User: Here are the sequences of a 68-residue minibinder and its target, an Activator of Hsp90 ATPase homologue 1/2-like C-terminal domain-containing protein from Arenimonas malthae.

Target: MGKEVVLAAAPARVFAALVEPAQLTAFWPFTAVESSGVVGGPIVFHGEVGGEAFTDHGVIEAFEPARHFRYRYWSTNHGTEDRPENRMVVDYRLQAEGEGCRLSVTHENLLDAGRVAMMGGVWDYLLGQLRSHVESASVG

Starting binder: MSKKEKIKKEIMKKLKKIMKNYKDMTEEEKEKAVKKFEKYLDELIDKNDDPAIIAKAYFYAGVYLNKL

A model of the two together, with the target as the first chain:
């Protein structure tokens, strides 16, 4: 699954929004985020659906300010065991485009066609929330 | 129960109904089931104008589907 958007915010601003726990919980529906901010270190997302908690357990694979952020993770809400072949990958690539940012997102190892299709819709929503966050803060 | 809670509950009920036999579906059927749910959400957006409710429902739907 892949998406690409052009945001009216500099790459450094978009990158900060994607990696900083305090920002992530402001515009995405996680209850908490903990991040080492270093390659090989942990990143953990906490959430809740219908009163049931879930945790995404990740390891950062790329952390290049204003350019590239990538992590590999497994979630307690997956119907699988936490093994390397069951981990999913989120990859963000940022490129300056004028005074804005071209953001490319991939989400890999999504298991079946239904999950690929659903995650496409989820990412459209998530990217819309990101846009509102990074573009609204520059105006006000 | 608030209006937002009623809408959220109704969305999740619809999702569960559409995905009832998900594990037994073919890859094409799984994709079509998700597209059916997306069409339902599009109709709901036209009716209610609250993107925050739909936004959370999408994320929750993704989490729910991953458990199947």
């Amino acid at each position: 699954m892949g998406k690409e958007v052009v945001l009216a915010a500099a790459p450094a601003r978009v990158f900060a929004a994607l990696v900083e726990p305090a920002q992530l919980t402001a515009f995405w529906p996680f209850t908490a985020v903990e991040s080492s901010g270093v390659v090989g270190g942990p990143i953990v997302f906490h959430g809740e659906v219908g009163g049931e908690a879930f945790t995404d357990h990740g390891v950062i694979e790329a952390f290049e300010p204003a350019r590239h952020f990538r992590y590999r993770y497994w979630s307690t809400n997956h119907g699988t065991e936490d093994r390397p072949e069951n981990r999913m990958v989120v990859d963000y690539r940022l490129q300056a485009e004028g005074e804005g940012c071209r953001l490319s997102v991939t989400h890999e190892n999504l298991l079946d066609a239904g999950r690929v299709a659903m995650m496409g819709g989820v990412w459209d929503y998530l990217l819309g929330q990101l846009r509102s966050h990074v573009e609204s803060a520059s105006v006000g | 129960m608030s209006k937002k809670e009623k809408i959220k509950k109704e969305i999740m009920k619809k999702l569960k109904k559409i995905m009832k036999n998900y594990k037994d579906m073919t890859e094409e059927e799984k994709e079509k089931a998700v597209k059916k749910f997306e069409k339902y959400l599009d109709e709901l957006i036209d009716k209610n104008d609250d993107p925050a409710i739909i936004a959370k429902a999408y994320f929750y739907a993704g989490v729910y589907l991953n458990k199947l």

How does the binder sit?

Model: All the structures and effects described here are computed, with each design judged at its predicted interface, and none is measured.

The binder's second and third helices do most of the work. Its V34, F37, A61 and L65 gather around target M118, on a helix that also meets binder Y58. Binder F59 rests against target P29, F30 and F54, while Y60 and V63 reach target V49. Polar contacts border this hydrophobic area: binder Y22 and K30 engage target D112, and binder K67 forms a salt bridge with target E52.

User: What does N66W do?

Model: N66, in the binder's third helix, lies against target H78 and hydrogen-bonds to target R115 through the backbone. With tryptophan, predicted binding is weaker. The ring reaches target N77, H78, M88, L110, L111, R115 and M119, but the hydrogen bond disappears and binder K30 ends up near the like-charged R115. Those polar costs may outweigh the added contact.

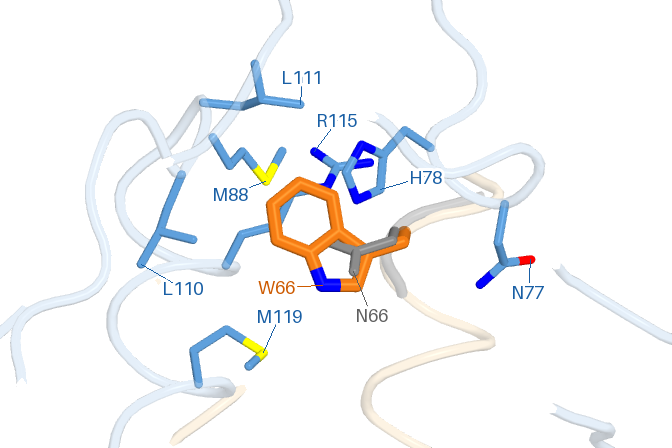
N66W beside target N77, H78, M88, L110, L111, R115 and M119, with the old side chain gray, the new one orange and target residues blue. These views use one predicted model apiece and draw its polar contacts as dashes; some don't hold up in repeat predictions, and the text doesn't count them.

User: And L65F, next door?

Model: L65 touches target R115 and M118 and has its own backbone hydrogen bond to R115. The mutant scores below the starting design. Phenylalanine keeps both neighbors and adds target G114, but the hydrogen bond goes, and binder A61 loses touch with M118. The rigid ring probably disturbs a close fit.

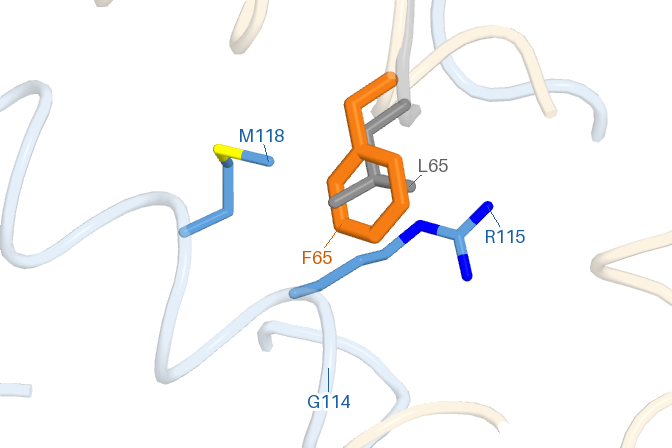
L65F with target G114, R115 and M118.

User: What about A55G?

Model: A55 sits in the loop before the binder's third helix, against target Y125. Computed binding goes up, so this mutant becomes the working design. Glycine only grazes Y125, which leaves the gain without a direct explanation. Removing the methyl group may let neighboring residues settle closer to the target.

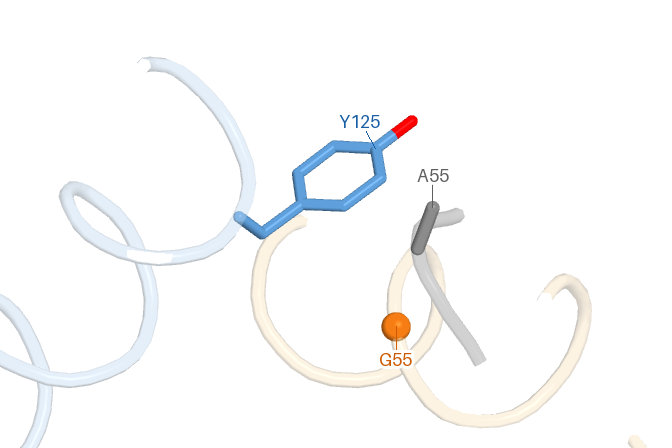
A55G with target Y125.

User: How does Y60D compare with that?

Model: Y60, on the third helix, contacts target V49. Predicted binding is essentially unchanged, and the working design keeps its tyrosine. Aspartate still reaches V49. Nearby, binder K56 trades target Y125 for P29, and binder F59 loses target F30. The ring at position 60 seems dispensable.

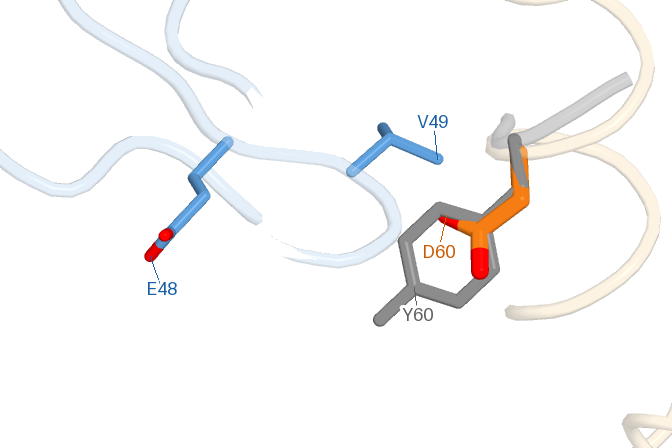
Y60D with target E48 and V49.

User: What happens with E31D?

Model: E31, in the binder's second helix, just brushes target A113, G114 and A117. This mutant is expected to be a much weaker binder, and the prediction cannot place it reliably on the target. Such light contacts don't explain so large a drop. Aspartate does suit helices less well than glutamate and holds its charge nearer the backbone, either of which could contribute.

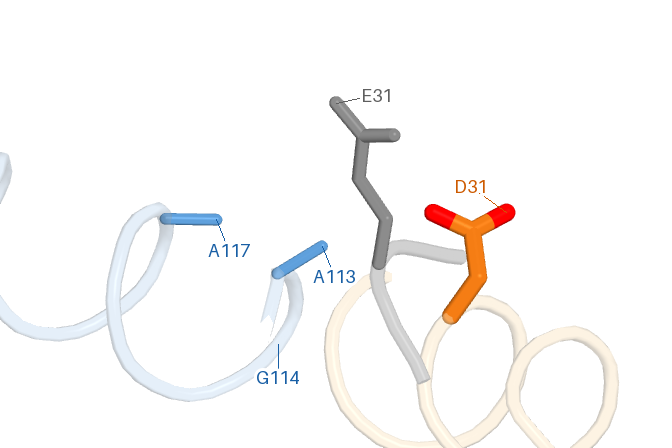
E31D with target A113, G114 and A117.

User: And F59W?

Model: In the working design, binder F59 nestles among target P29, F30, F54, Y125 and L126. The calculation favors tryptophan, which is carried forward alongside A55G. It touches the same residues, so the likely benefit is that a larger ring system fills this hydrophobic, largely aromatic pocket more completely.

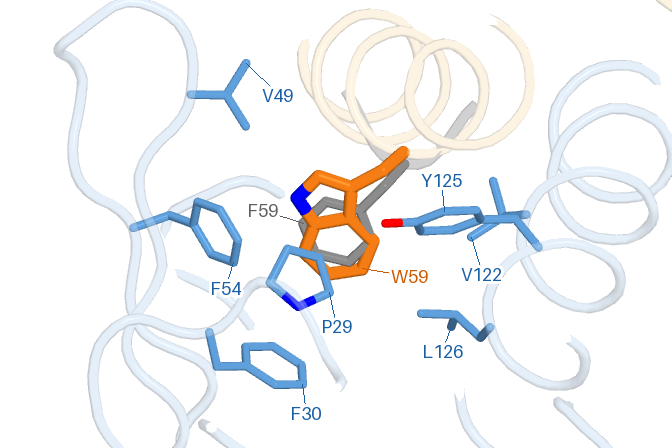
F59W with target P29, F30, V49, F54, V122, Y125 and L126.

User: What does Y58T do?

Model: Binder Y58 lies across M118, G121 and V122 of the target helix. Computed binding goes down. Threonine keeps only V122, and binder W59 loses target F54. Because G121 has no side chain, it leaves a flat stretch that a ring can cover, and threonine is probably too short for that.

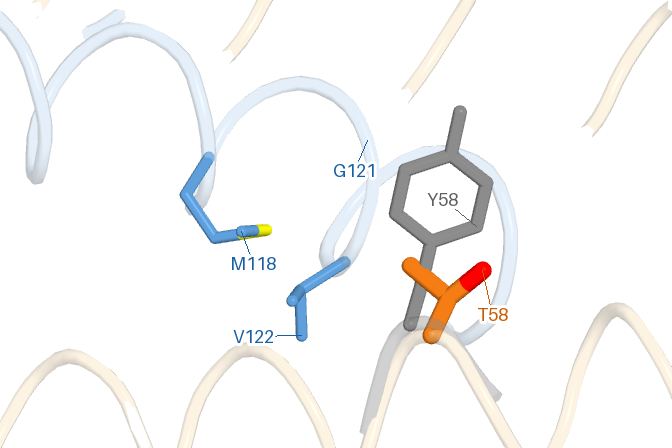
Y58T with target M118, G121 and V122.

User: And Y58L in the same place?

Model: This replaces the same tyrosine over target M118, G121 and V122, and it scores below the working design. Leucine makes only faint contact with them. Binder K56 also loses target Y125, and binder V63 loses a backbone hydrogen bond to target N77. Hydrophobicity alone seems insufficient without the ring's reach and flat shape.

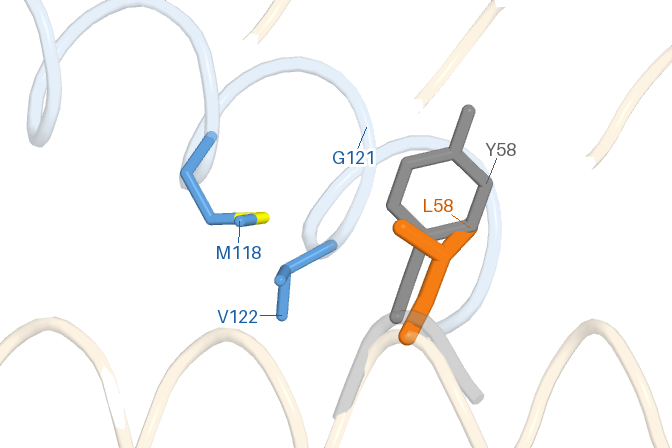
Y58L with target M118, G121 and V122.

User: What about Y22E?

Model: Y22, in a binder loop, rests on target D112 and G114 and hydrogen-bonds to both D112 and the backbone of R115. Predicted binding is far weaker, and no dependable bound arrangement emerges. A plausible reason is that glutamate gives up the ring and its hydrogen-bond donor while bringing negative charge toward D112.

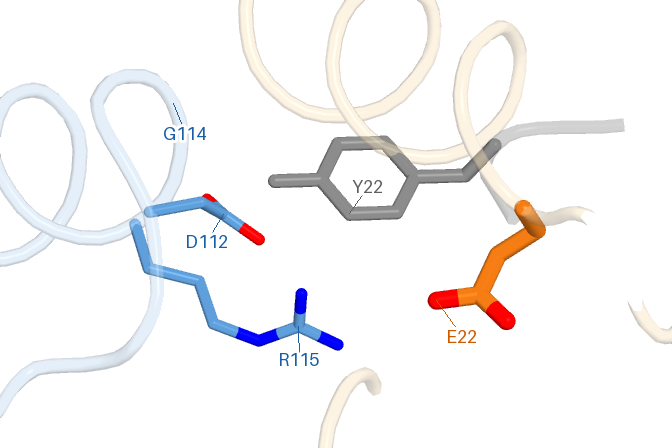
Y22E with target D112, G114 and R115.

User: How does E27D fare?

Model: E27, on the second helix, touches target D112 and A113 and hydrogen-bonds to the A113 backbone, although its charge sits close to that of D112. The mutant is disfavored by the calculation. Aspartate keeps only the contact with A113. It is apparently too short for the hydrogen bond, and moving away from D112 does not compensate.

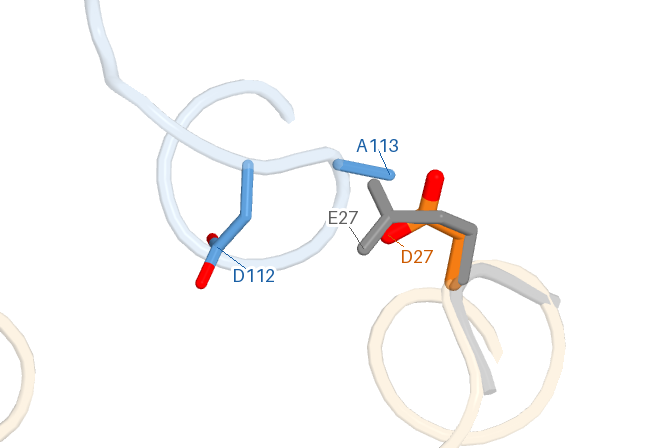
E27D with target D112 and A113.

User: What does E31W do?

Model: It replaces the glutamate that skims target A113, G114 and A117. The mutant is expected to be a stronger binder, and E31W joins A55G and F59W in the working design. Tryptophan touches those residues just as lightly, so the contacts don't account for the gain. An uncharged side chain may suit this small nonpolar patch, which would also fit the poor showing of aspartate.

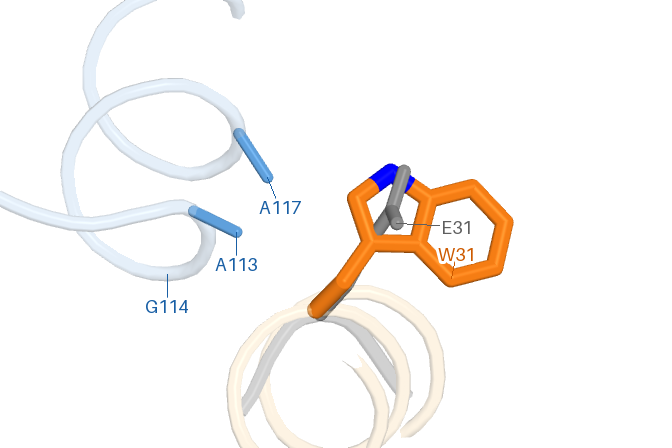
E31W with target A113, G114 and A117.

User: What does N66W do on this background?

Model: Binder N66 still touches target H78 and has its backbone hydrogen bond to R115. Computed binding again goes down. As before, tryptophan spreads across target N77, H78, M88, L110, L111, R115 and M119, the bond is lost, and binder K30 sits near R115. The repeat suggests that extra buried surface here does not make up for disturbed polar geometry.

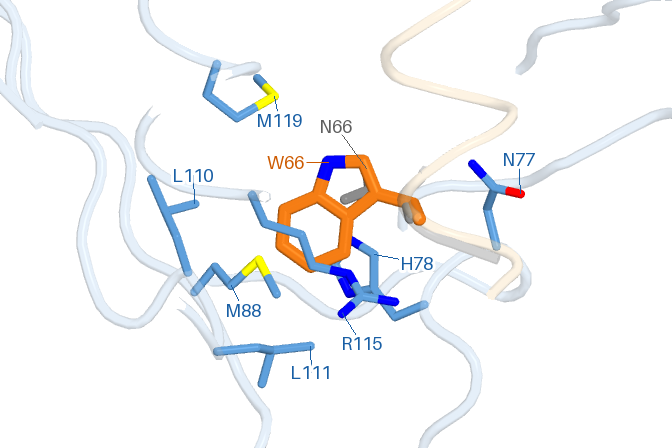
N66W with target N77, H78, M88, L110, L111, R115 and M119.

User: And Y58L, now that W31 is present?

Model: Y58 still spans target M118, G121 and V122. This time the mutant scores far below the working design. Leucine touches G121 and V122 but misses M118, and binder K56 again loses target Y125. The contacts don't show why the penalty is larger, but every replacement points to the value of a broad ring here.

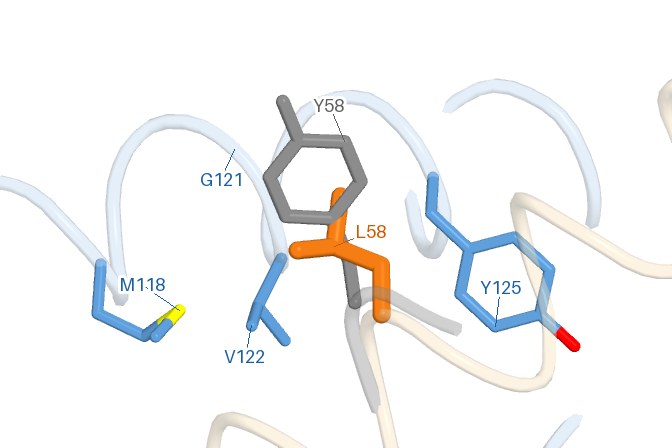
Y58L with target M118, G121, V122 and Y125.

User: What about Y64E?

Model: Y64, on the binder's third helix, has no consistent contact with the target. With glutamate, predicted binding is much weaker. The new side chain hardly reaches target V49, and binder Y58 loses target M118. The effect is probably indirect: the tyrosine may help hold the binder's helices in position, which a charged replacement could upset.

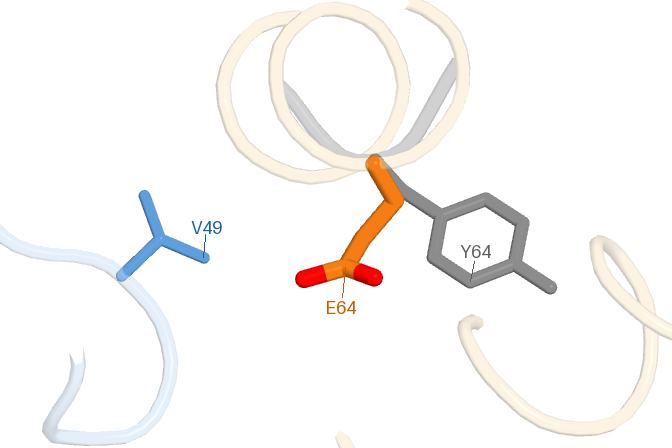
Y64E with target V49.

User: And K56M?

Model: K56, just ahead of the binder's third helix, leans against target Y125. The calculation strongly disfavors this mutant. Methionine also touches Y125, so the contacts leave the drop unexplained. Lysine's positive charge may matter, perhaps through attraction to the aromatic ring.

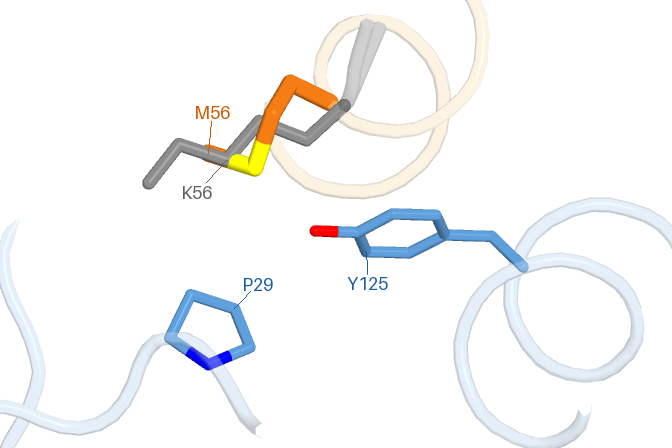
K56M with target P29 and Y125.

User: What happens with L15F?

Model: L15, in the binder's first helix, has only a glancing contact with target M118. Computed binding falls sharply. Phenylalanine makes fuller contact with M118, but that methionine is already surrounded by binder side chains. The ring may crowd them or strain the binder's core.

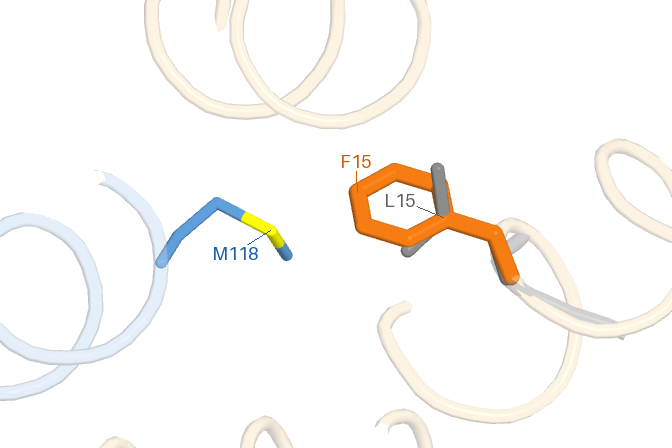
L15F with target M118.

User: Which design comes out best overall?

Model: It is E31W/A55G/F59W, which has a confidently modelled interface and is expected to be a much stronger binder than the starting design.

Its sequence is: MSKKEKIKKEIMKKLKKIMKNYKDMTEEEKWKAVKKFEKYLDELIDKNDDPAIIGKAYWYAGVYLNKL

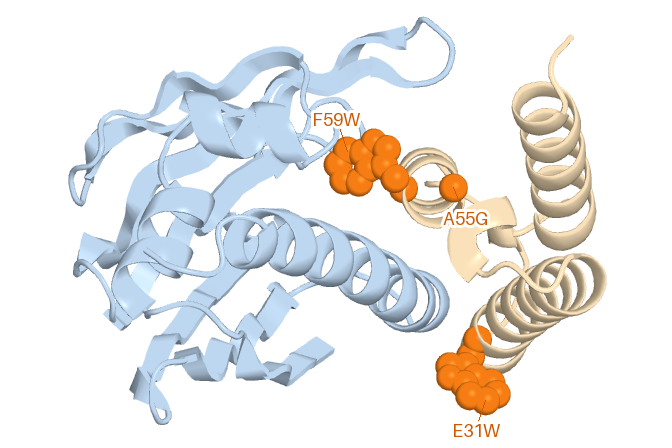
The whole final complex, with the target pale blue, the binder pale orange and the side chains that differ from the start shown as orange spheres.

User: So what does this target want from a binder?

Model: The predictions favor large aromatic side chains at two central binder positions: tryptophan at 59, in the pocket formed by target P29, F30, F54, Y125 and L126, and tyrosine at 58, across target M118, G121 and V122. Around target M118, they favor keeping leucine at binder positions 15 and 65, within a cluster that includes V34, F37 and A61. Near target Y125, glycine is preferred at 55 and lysine at 56.

At the polar border, the calculation favors binder Y22 and E27, which hydrogen-bond to the target's D112 to R115 stretch, and N66 beside target H78 and R115. The salt bridges from binder K30 to target D112 and from binder K67 to target E52 persist, though neither lysine is varied. Tryptophan at 31 and tyrosine at 64 are favored despite little direct contact, whereas position 60 tolerates aspartate.

The changes to avoid, by these predictions, are smaller nonaromatic residues at 58, glutamate at 22 or 64, aspartate at 27 or 31, methionine at 56, and bulky rings at 15, 65 or 66, where touching more of the target comes with weaker computed binding.